# Interface mutations in a minibinder against a YCII-related protein

The binder covered a largely helical surface on a YCII-related domain-containing protein from Bacillales, where glutamates, asparagines and glutamines accompanied a few nonpolar side chains. All structures and outcomes described here came from computational prediction and assessment of the interface, not from measurement.

Target sequence (possibly one domain of the protein): METREFLYQIKPIRSDFMENQSQEEKNALEAHFFYLQNLLQEDKLVLAGPCLDASFGVVILQNVDNEEANRIMVNDPAIVNEIMTGELFPFRISLLKK

Starting binder, 91 residues: SLEEALREIEDEVEERRLALEQFTEAIRALRRELRRAGPSEREDIQREIDSLNERMVEVQRELQEALSELLELRERLRRERERRGRRGRSQ

Structure prediction before any mutation:
């Protein structure tokens, strides 16, 4: 079992997501936020954040294999609740500020 | 003991992880039901999904606290075992 870094990209399903979030979407985003915080505590998350124009968000994972990275992405509450779609890529952190 | 405290917090972490998996699967099932639902049922199904997401956040917060305690206890045990190892080699 070989671990490495992965990136998953998440995109809103609606083009006006930032302007007109429903309560359903806000609830799912809150669950998504705490989901990522727990990954951070488990040393599996390097960074995460949205593009400020809401075009997509980025989640960079570490210390996981491909199966676990995929499981993390598909169980993300934003994806489970179908407010965002996700795409997973093998990734390499070549440079990171200390 | 540290070992007993560690086992207890490890069990708490596992219980919360399992609960989150169950909430996730319940939400998936409800979203499948929502796709089949007529207009009169959709609001009730969405309300259940919202309730599950709220419960998920609550359990995620509890998991966050349990993980913090687990990591602290693991670090203390690691340091205690290092001190014991050094004493055993001092002869």
């Amino acid at each position: 079992m070989e671990t490495r870094e992965f990136l998953y990209q998440i995109k809103p399903i609606r083009s006006d997501f930032m302007e007109n979030q429903s309560q359903e979407e806000k609830n799912a985003l809150e669950a998504h936020f705490f989901y990522l915080q727990n990954l951070l505590q488990e040393d599996k998350l390097v960074l995460a954040g949205p593009c400020l124009d809401a075009s997509f968000g980025v989640v960079i994972l570490q210390n996981v294999d491909n199966e676990e990275a995929n499981r993390i992405m598909v169980n993300d509450p934003a994806i489970v609740n179908e407010i965002m779609t996700g795409e997973l890529f093998p990734f390499r952190i070549s440079l990171l500020k200390k | 003991s540290l070992e007993e405290a560690l086992r207890e917090i490890e069990d708490e972490v596992e219980e919360r992880r399992l609960a989150l998996e169950q909430f996730t699967e319940a939400i998936r099932a409800l979203r499948r039901e929502l796709r089949r639902a007529g207009p009169s049922e959709r609001e009730d199904i969405q309300r259940e999904i919202d309730s599950l997401n709220e419960r998920m956040v609550e359990v995620q917060r509890e998991l966050q606290e349990a993980l913090s305690e687990l990591l602290e206890l693991r670090e203390r045990l690691r340091r205690e075992r290092e001190r014991r190892g050094r004493r055993g080699r001092s002869q």

On binder helix 1, T24, I27 and R28 rested against target V80, while R31 and R35 paired with target E82, and R17 with target E42. On helix 2, V57, Q60 and R61 gathered around target F34, and L63, Q64 and L67 met the target stretch from Q37 to E42. Each mutant was made from, and compared with, the current lead, initially the starting design. Mutations always refer to the binder.

## 1. R31→E and Q64→I

The mutant carrying R31→E and Q64→I scored far below the starting design. R31 had formed a salt bridge with target E82, and Q64 had hydrogen-bonded to target Q37. No reliable pose emerged, so the new contacts were unknown. Glutamate would be expected to repel E82, and an isoleucine side chain cannot hydrogen-bond, so either could have contributed.

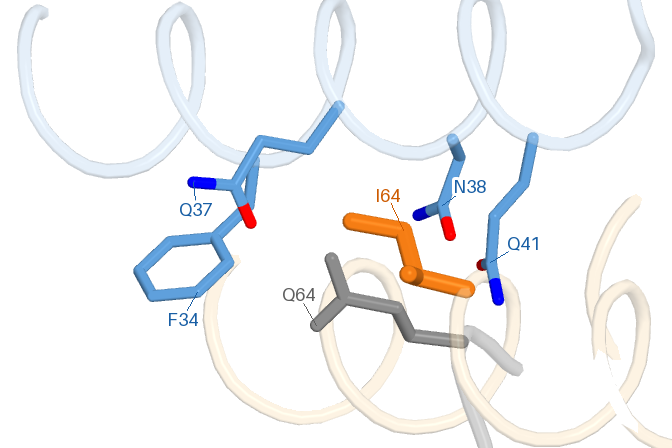
Q64→I near target F34, Q37, N38 and Q41, with the mutant overlaid on the earlier pose (old side chain gray, new orange, target residues blue). Dashes in these pictures mark polar contacts in a single prediction; only those that persist from model to model count as bonds in the text.

## 2. R31→L and R61→K

Together, R31→L and R61→K were strongly disfavored by the calculation. The binder could not be placed with confidence. Lysine retained the charge with which R61 had paired with target E30, whereas leucine removed the charge facing target E82. Position 31 was thus the likelier cause, although it was not changed alone.

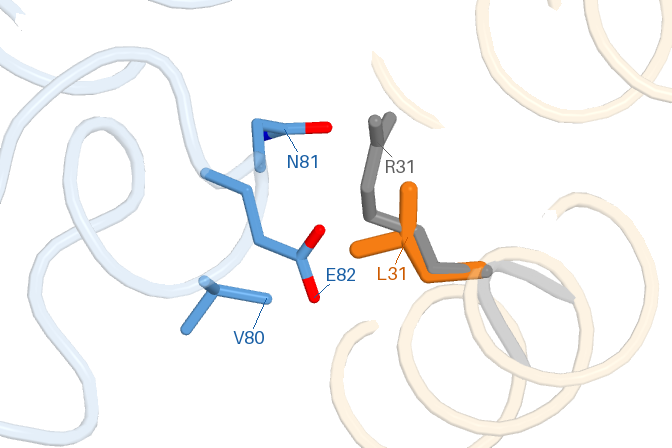
R31→L near target V80, N81 and E82, with the mutant overlaid on the earlier pose.

## 3. T24→V and D50→Q

With T24→V and D50→Q, the design ranked about level with the current lead, and neither mutation was kept. Valine, similar in shape to threonine, preserved the contact with target V80. Position 50 on helix 2 only grazed the target before and after. Binder Q46 lost its contact with target E24 without evident net cost.

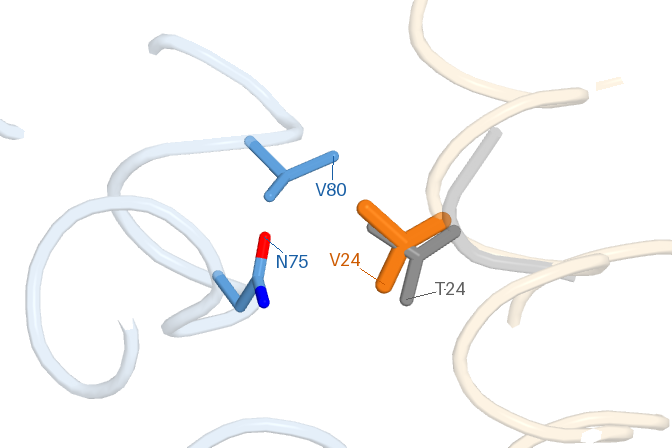
T24→V beside target N75 and V80.

## 4. E12→Q, L63→N and L71→N

The combination of E12→Q, L63→N and L71→N outperformed the starting design in silico and became the current lead. L63 had rested against target N38, and N63 now hydrogen-bonded to it. L71 had scarcely reached target Q41, whereas N71 bonded to both its side chain and its backbone. Matching amides with amides probably suited this polar patch, though the individual effects were not separated. Position 12 made no consistent target contact in either form.

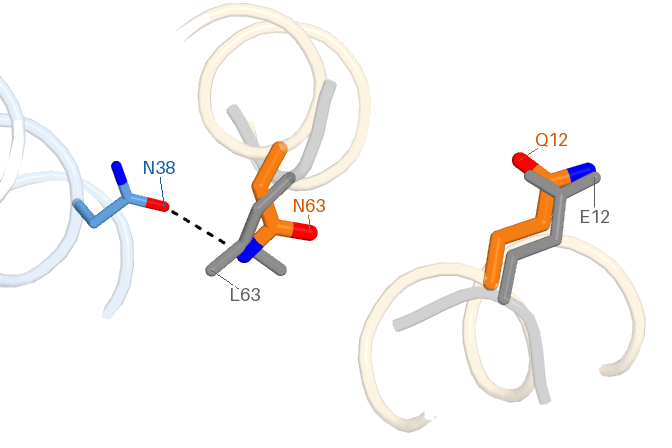
L63→N and E12→Q, shown with target N38.

## 5. Q60→F and R61→W

Introducing Q60→F and R61→W gave a design predicted to bind far worse. Q60 had lain against target A31 and F34 and hydrogen-bonded to the A31 backbone. F60 instead met target L29 and F33, while W61 lay against target K26 and L29, with a hydrogen bond replacing the salt bridge to E30. Binder M56 also left target P77. The changed partners suggested that the original arrangement could not accommodate both bulky rings.

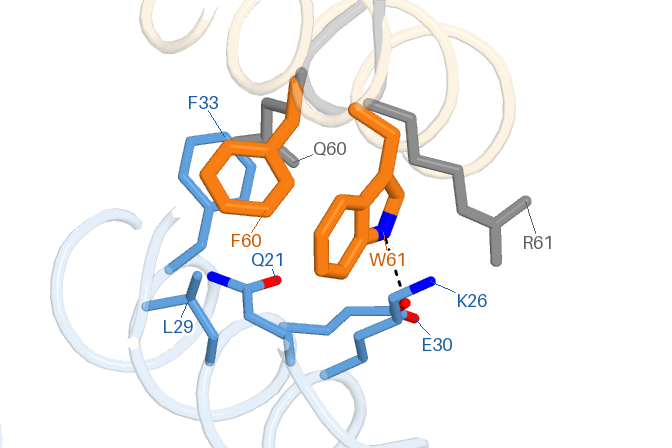
Q60→F and R61→W with target Q21, K26, L29, E30 and F33, the old binder overlaid on the new pose.

## 6. R61→Y and N63→S

The R61→Y, N63→S mutant ranked worse than the current lead. Tyrosine stayed against target F34 but gave up the salt bridge to E30. Serine, shorter than asparagine, lost the hydrogen bond to target N38 and hardly reached it. Either lost polar interaction could have accounted for the decline.

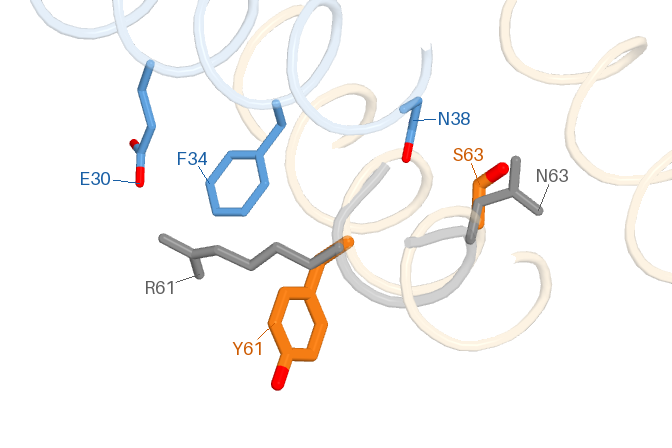
R61→Y and N63→S with target E30, F34 and N38.

## 7. R31→P, V57→A and N63→K

The calculation strongly disfavored R31→P, V57→A and N63→K in combination. It yielded no dependable pose. Proline removed the charge facing target E82 and may have distorted helix 1. Alanine offered less surface where V57 had met target E30, A31 and F34, and lysine replaced the amide bonded to target N38.

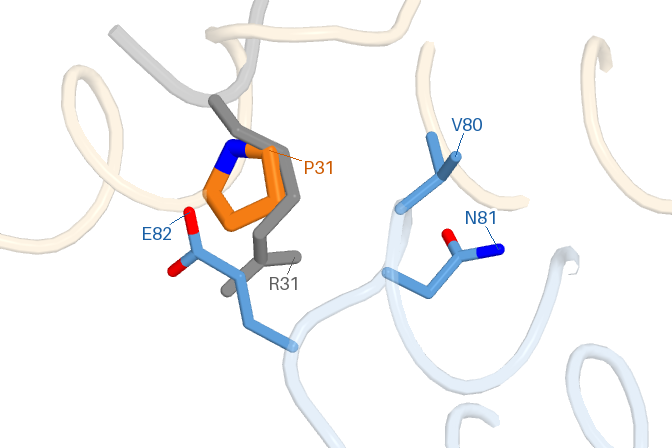
R31→P near target V80, N81 and E82, with the mutant overlaid on the earlier pose.

## 8. E54→M and R61→V

E54→M with R61→V scored about the same as the current lead and was not carried forward. Position 54 remained at the fringe, near target N27. Valine kept the contact with target F34 without bridging to E30. That salt bridge therefore appeared dispensable, which pointed toward N63→S, or the bulk of tyrosine, as the problem in mutant 6.

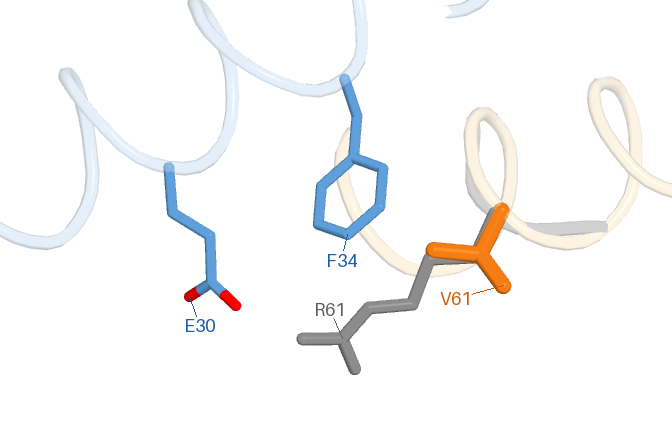
R61→V beside target E30 and F34.

## 9. R61→S, L67→F and N71→G

A mutant bearing R61→S, L67→F and N71→G underperformed in silico. Serine made little contact with target F34, and glycine lost both hydrogen bonds to target Q41. Phenylalanine kept the target partners of L67, namely N38, Q41 and E42. Binder Q60 also lost its hold on target A31 and N38, so the penalty may have been spread along helix 2.

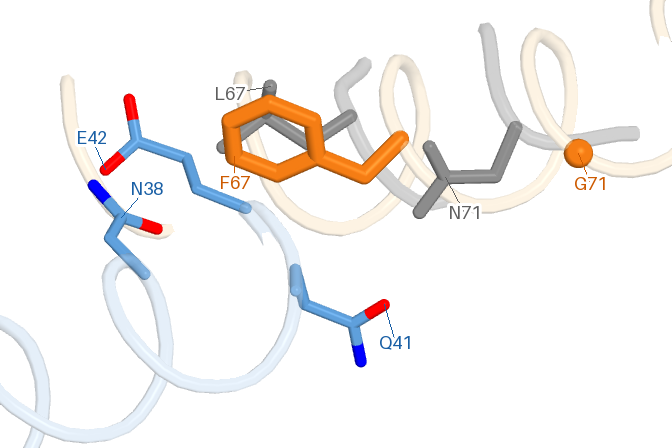
L67→F and N71→G with target N38, Q41 and E42.

## 10. I27→Y and Q64→V

After I27→Y and Q64→V, the design ranked far worse. Its placement on the target was uncertain. In the current lead, I27 touched target V80 and Q64 leaned on target Q37. Tyrosine may have crowded the first site, and β-branched valine is a poorer helix former than glutamine, but no contacts were available to confirm either idea.

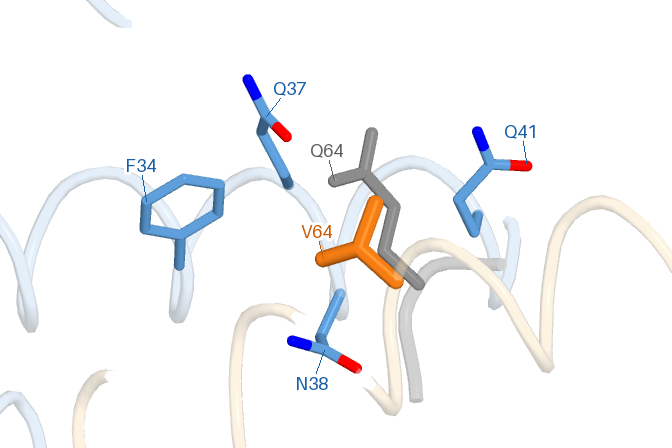
Q64→V with target F34, Q37, N38 and Q41.

## 11. I27→T, E54→D and Q64→A

I27→T, E54→D and Q64→A left the ranking essentially unchanged and were not retained. Threonine still met target V80, alanine still met target Q37, and position 54 stayed marginal. Binder R31 lost its hydrogen bond to the target N81 backbone, and M56 its contact with target P77. Smaller side chains thus seemed tolerable at positions 27 and 64.

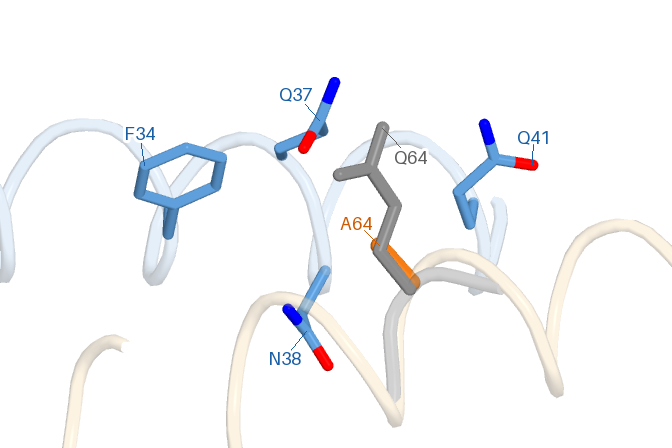
Q64→A with target F34, Q37, N38 and Q41.

## 12. Q46→R and Q64→S

The mutant with Q46→R and Q64→S was predicted to bind better and became the current lead. Arginine turned a simple contact with target E24 into a salt bridge. Serine hydrogen-bonded to target Q37 and Q41, where glutamine had leaned on Q37. Binder S68 gained a bond to target Q41 as N71 lost its bond to that side chain, and D50 came against target E24. Both charge pairing and the compact hydroxyl plausibly helped, but neither was isolated.

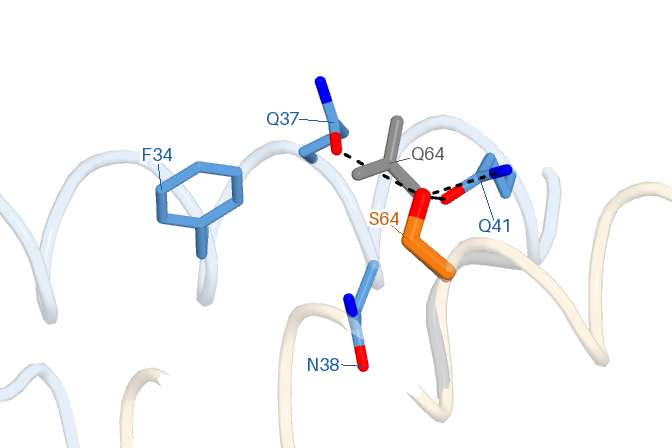
Q64→S with target F34, Q37, N38 and Q41.

## 13. R17→N, T24→V and R28→N

Combining R17→N, T24→V and R28→N produced a design that scored below the new lead. R28 had hydrogen-bonded to target N75 and the V74 backbone while lying against V80, whereas the shorter asparagine only brushed V80. V24 kept target V80 but lost N75. Position 17, without a stable partner in the current lead, gained a hydrogen bond to target E42. Because T24→V had appeared tolerable earlier, losing R28 was the likeliest cause.

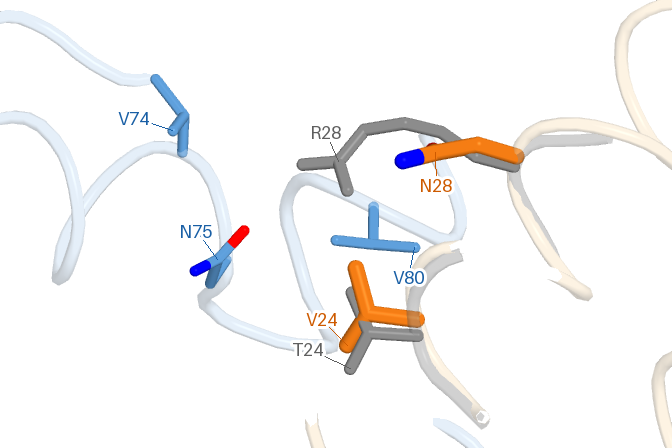
T24→V and R28→N with target V74, N75 and V80.

## 14. R28→K, N53→I and M56→N

R28→K, N53→I and M56→N together underperformed by a wide margin in silico. Lysine retained target N75 and V80 but missed the V74 backbone. Isoleucine exchanged a hydrogen bond to target N81 for packing against N27 and N81, and N56 lost methionine's contact with target P77. The salt bridge from binder R31 to target E82 and the contacts of Q60 with target A31 also disappeared. These losses apparently outweighed gains elsewhere, including a bridge from R17 to target E42.

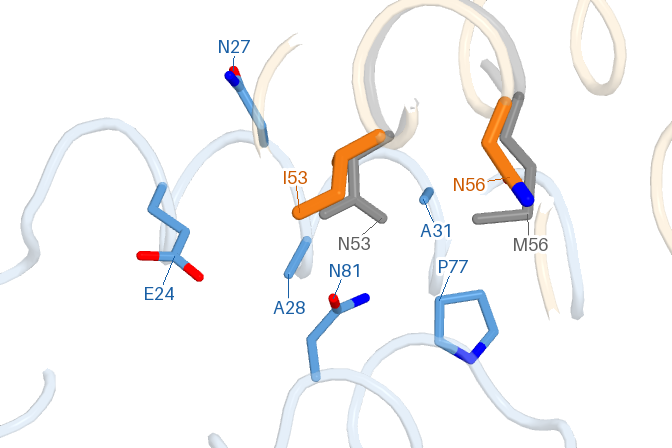
N53→I and M56→N with target E24, N27, A28, A31, P77 and N81.

## 15. R17→E, S64→G and S68→P

The set R17→E, S64→G and S68→P was disfavored by the calculation. Glutamate placed a negative charge near target E42. Glycine lost the hydrogen bonds to target Q37 and Q41, and proline touched Q41 without bonding to it. Binder N63 also lost its bond to target N38. Besides thinning this polar network, glycine and proline may have destabilized helix 2.

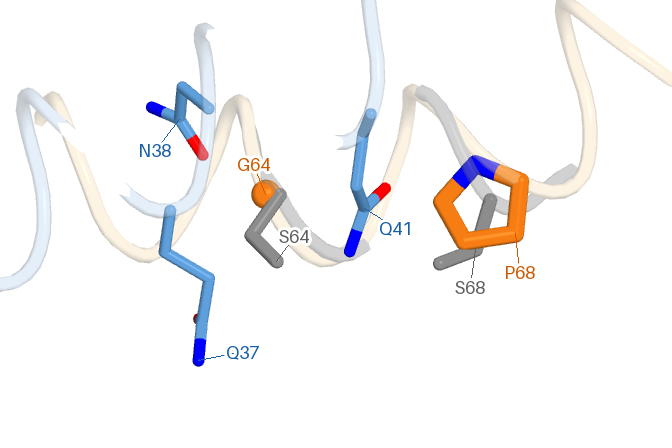
S64→G and S68→P with target Q37, N38 and Q41.

## 16. D50→H and N53→Y

With D50→H and N53→Y, the binder was predicted to bind worse. The local contacts did not explain this. Histidine removed a like charge near target E24 and hydrogen-bonded to target N27, while tyrosine kept a bond to target N81 and added packing against A28 and A31. Binder I27, however, lost target V80, so the larger ring may have displaced helix 1.

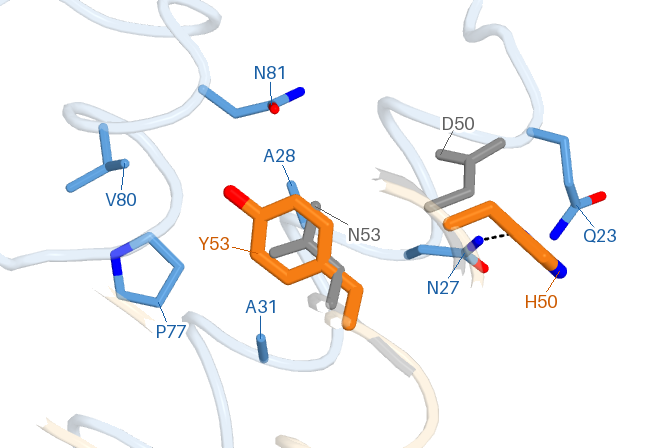
N53→Y and D50→H with target Q23, N27, A28, A31, P77, V80 and N81.

## 17. N53→I and R89→D

The pair N53→I and R89→D scored below the current lead. Isoleucine again lay against target N27 and N81 without the hydrogen bond. Binder T24, D50 and S68 lost interactions with target N75, E24 and Q41, respectively, although R61 regained its bridge to target E30. Position 89 had no consistent target contact, making N53→I the more probable cause.

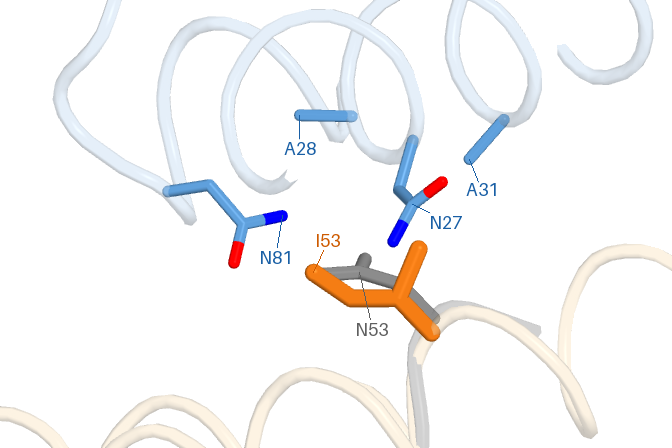
N53→I with target N27, A28, A31 and N81.

## Final design and interface preferences

Mutant 12 was the best design overall and ranked far better than the start. It carried E12→Q, Q46→R, L63→N, Q64→S and L71→N, and its interface was predicted with confidence.

Final sequence: SLEEALREIEDQVEERRLALEQFTEAIRALRRELRRAGPSEREDIRREIDSLNERMVEVQRENSEALSELNELRERLRRERERRGRRGRSQ

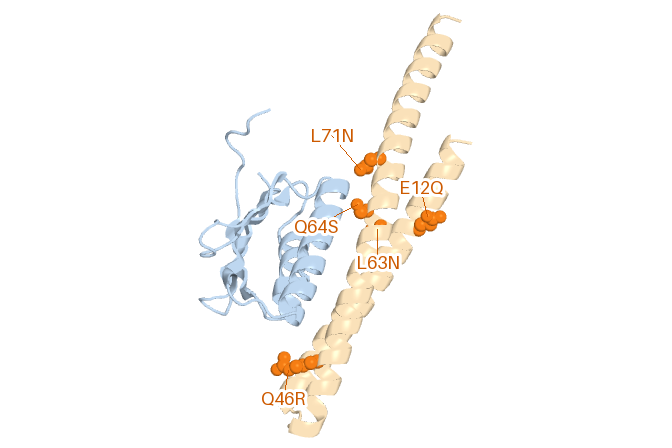
The final complex, with the target pale blue, the binder pale orange and side chains that differ from the start as orange spheres.

The predictions favored arginines at binder positions 31 and 35, facing target E82, at 46, facing target E24, and at 28, reaching target V74 and N75. They also favored compact hydrogen-bonding side chains opposite the target's amides: N53 for target N81, N63 for target N38, and S64, S68 and N71 around target Q41. Since mutations always came in groups, these individual preferences remained inferences.

The modelled packing came from binder T24 and I27 on target V80, M56 on target P77, V57, Q60 and R61 around target F34, and L67 along target N38, Q41 and E42. Position 61 seemed to need contact with F34 more than a positive charge.

The calculation disfavored designs that replaced R28 or R31, put isoleucine or tyrosine at 53, placed aromatic rings at 27, 60 or 61, or put β-branched nonpolar residues at 64. Designs with proline or glycine in the contacting helices, or an added acid beside target E42, also ranked worse.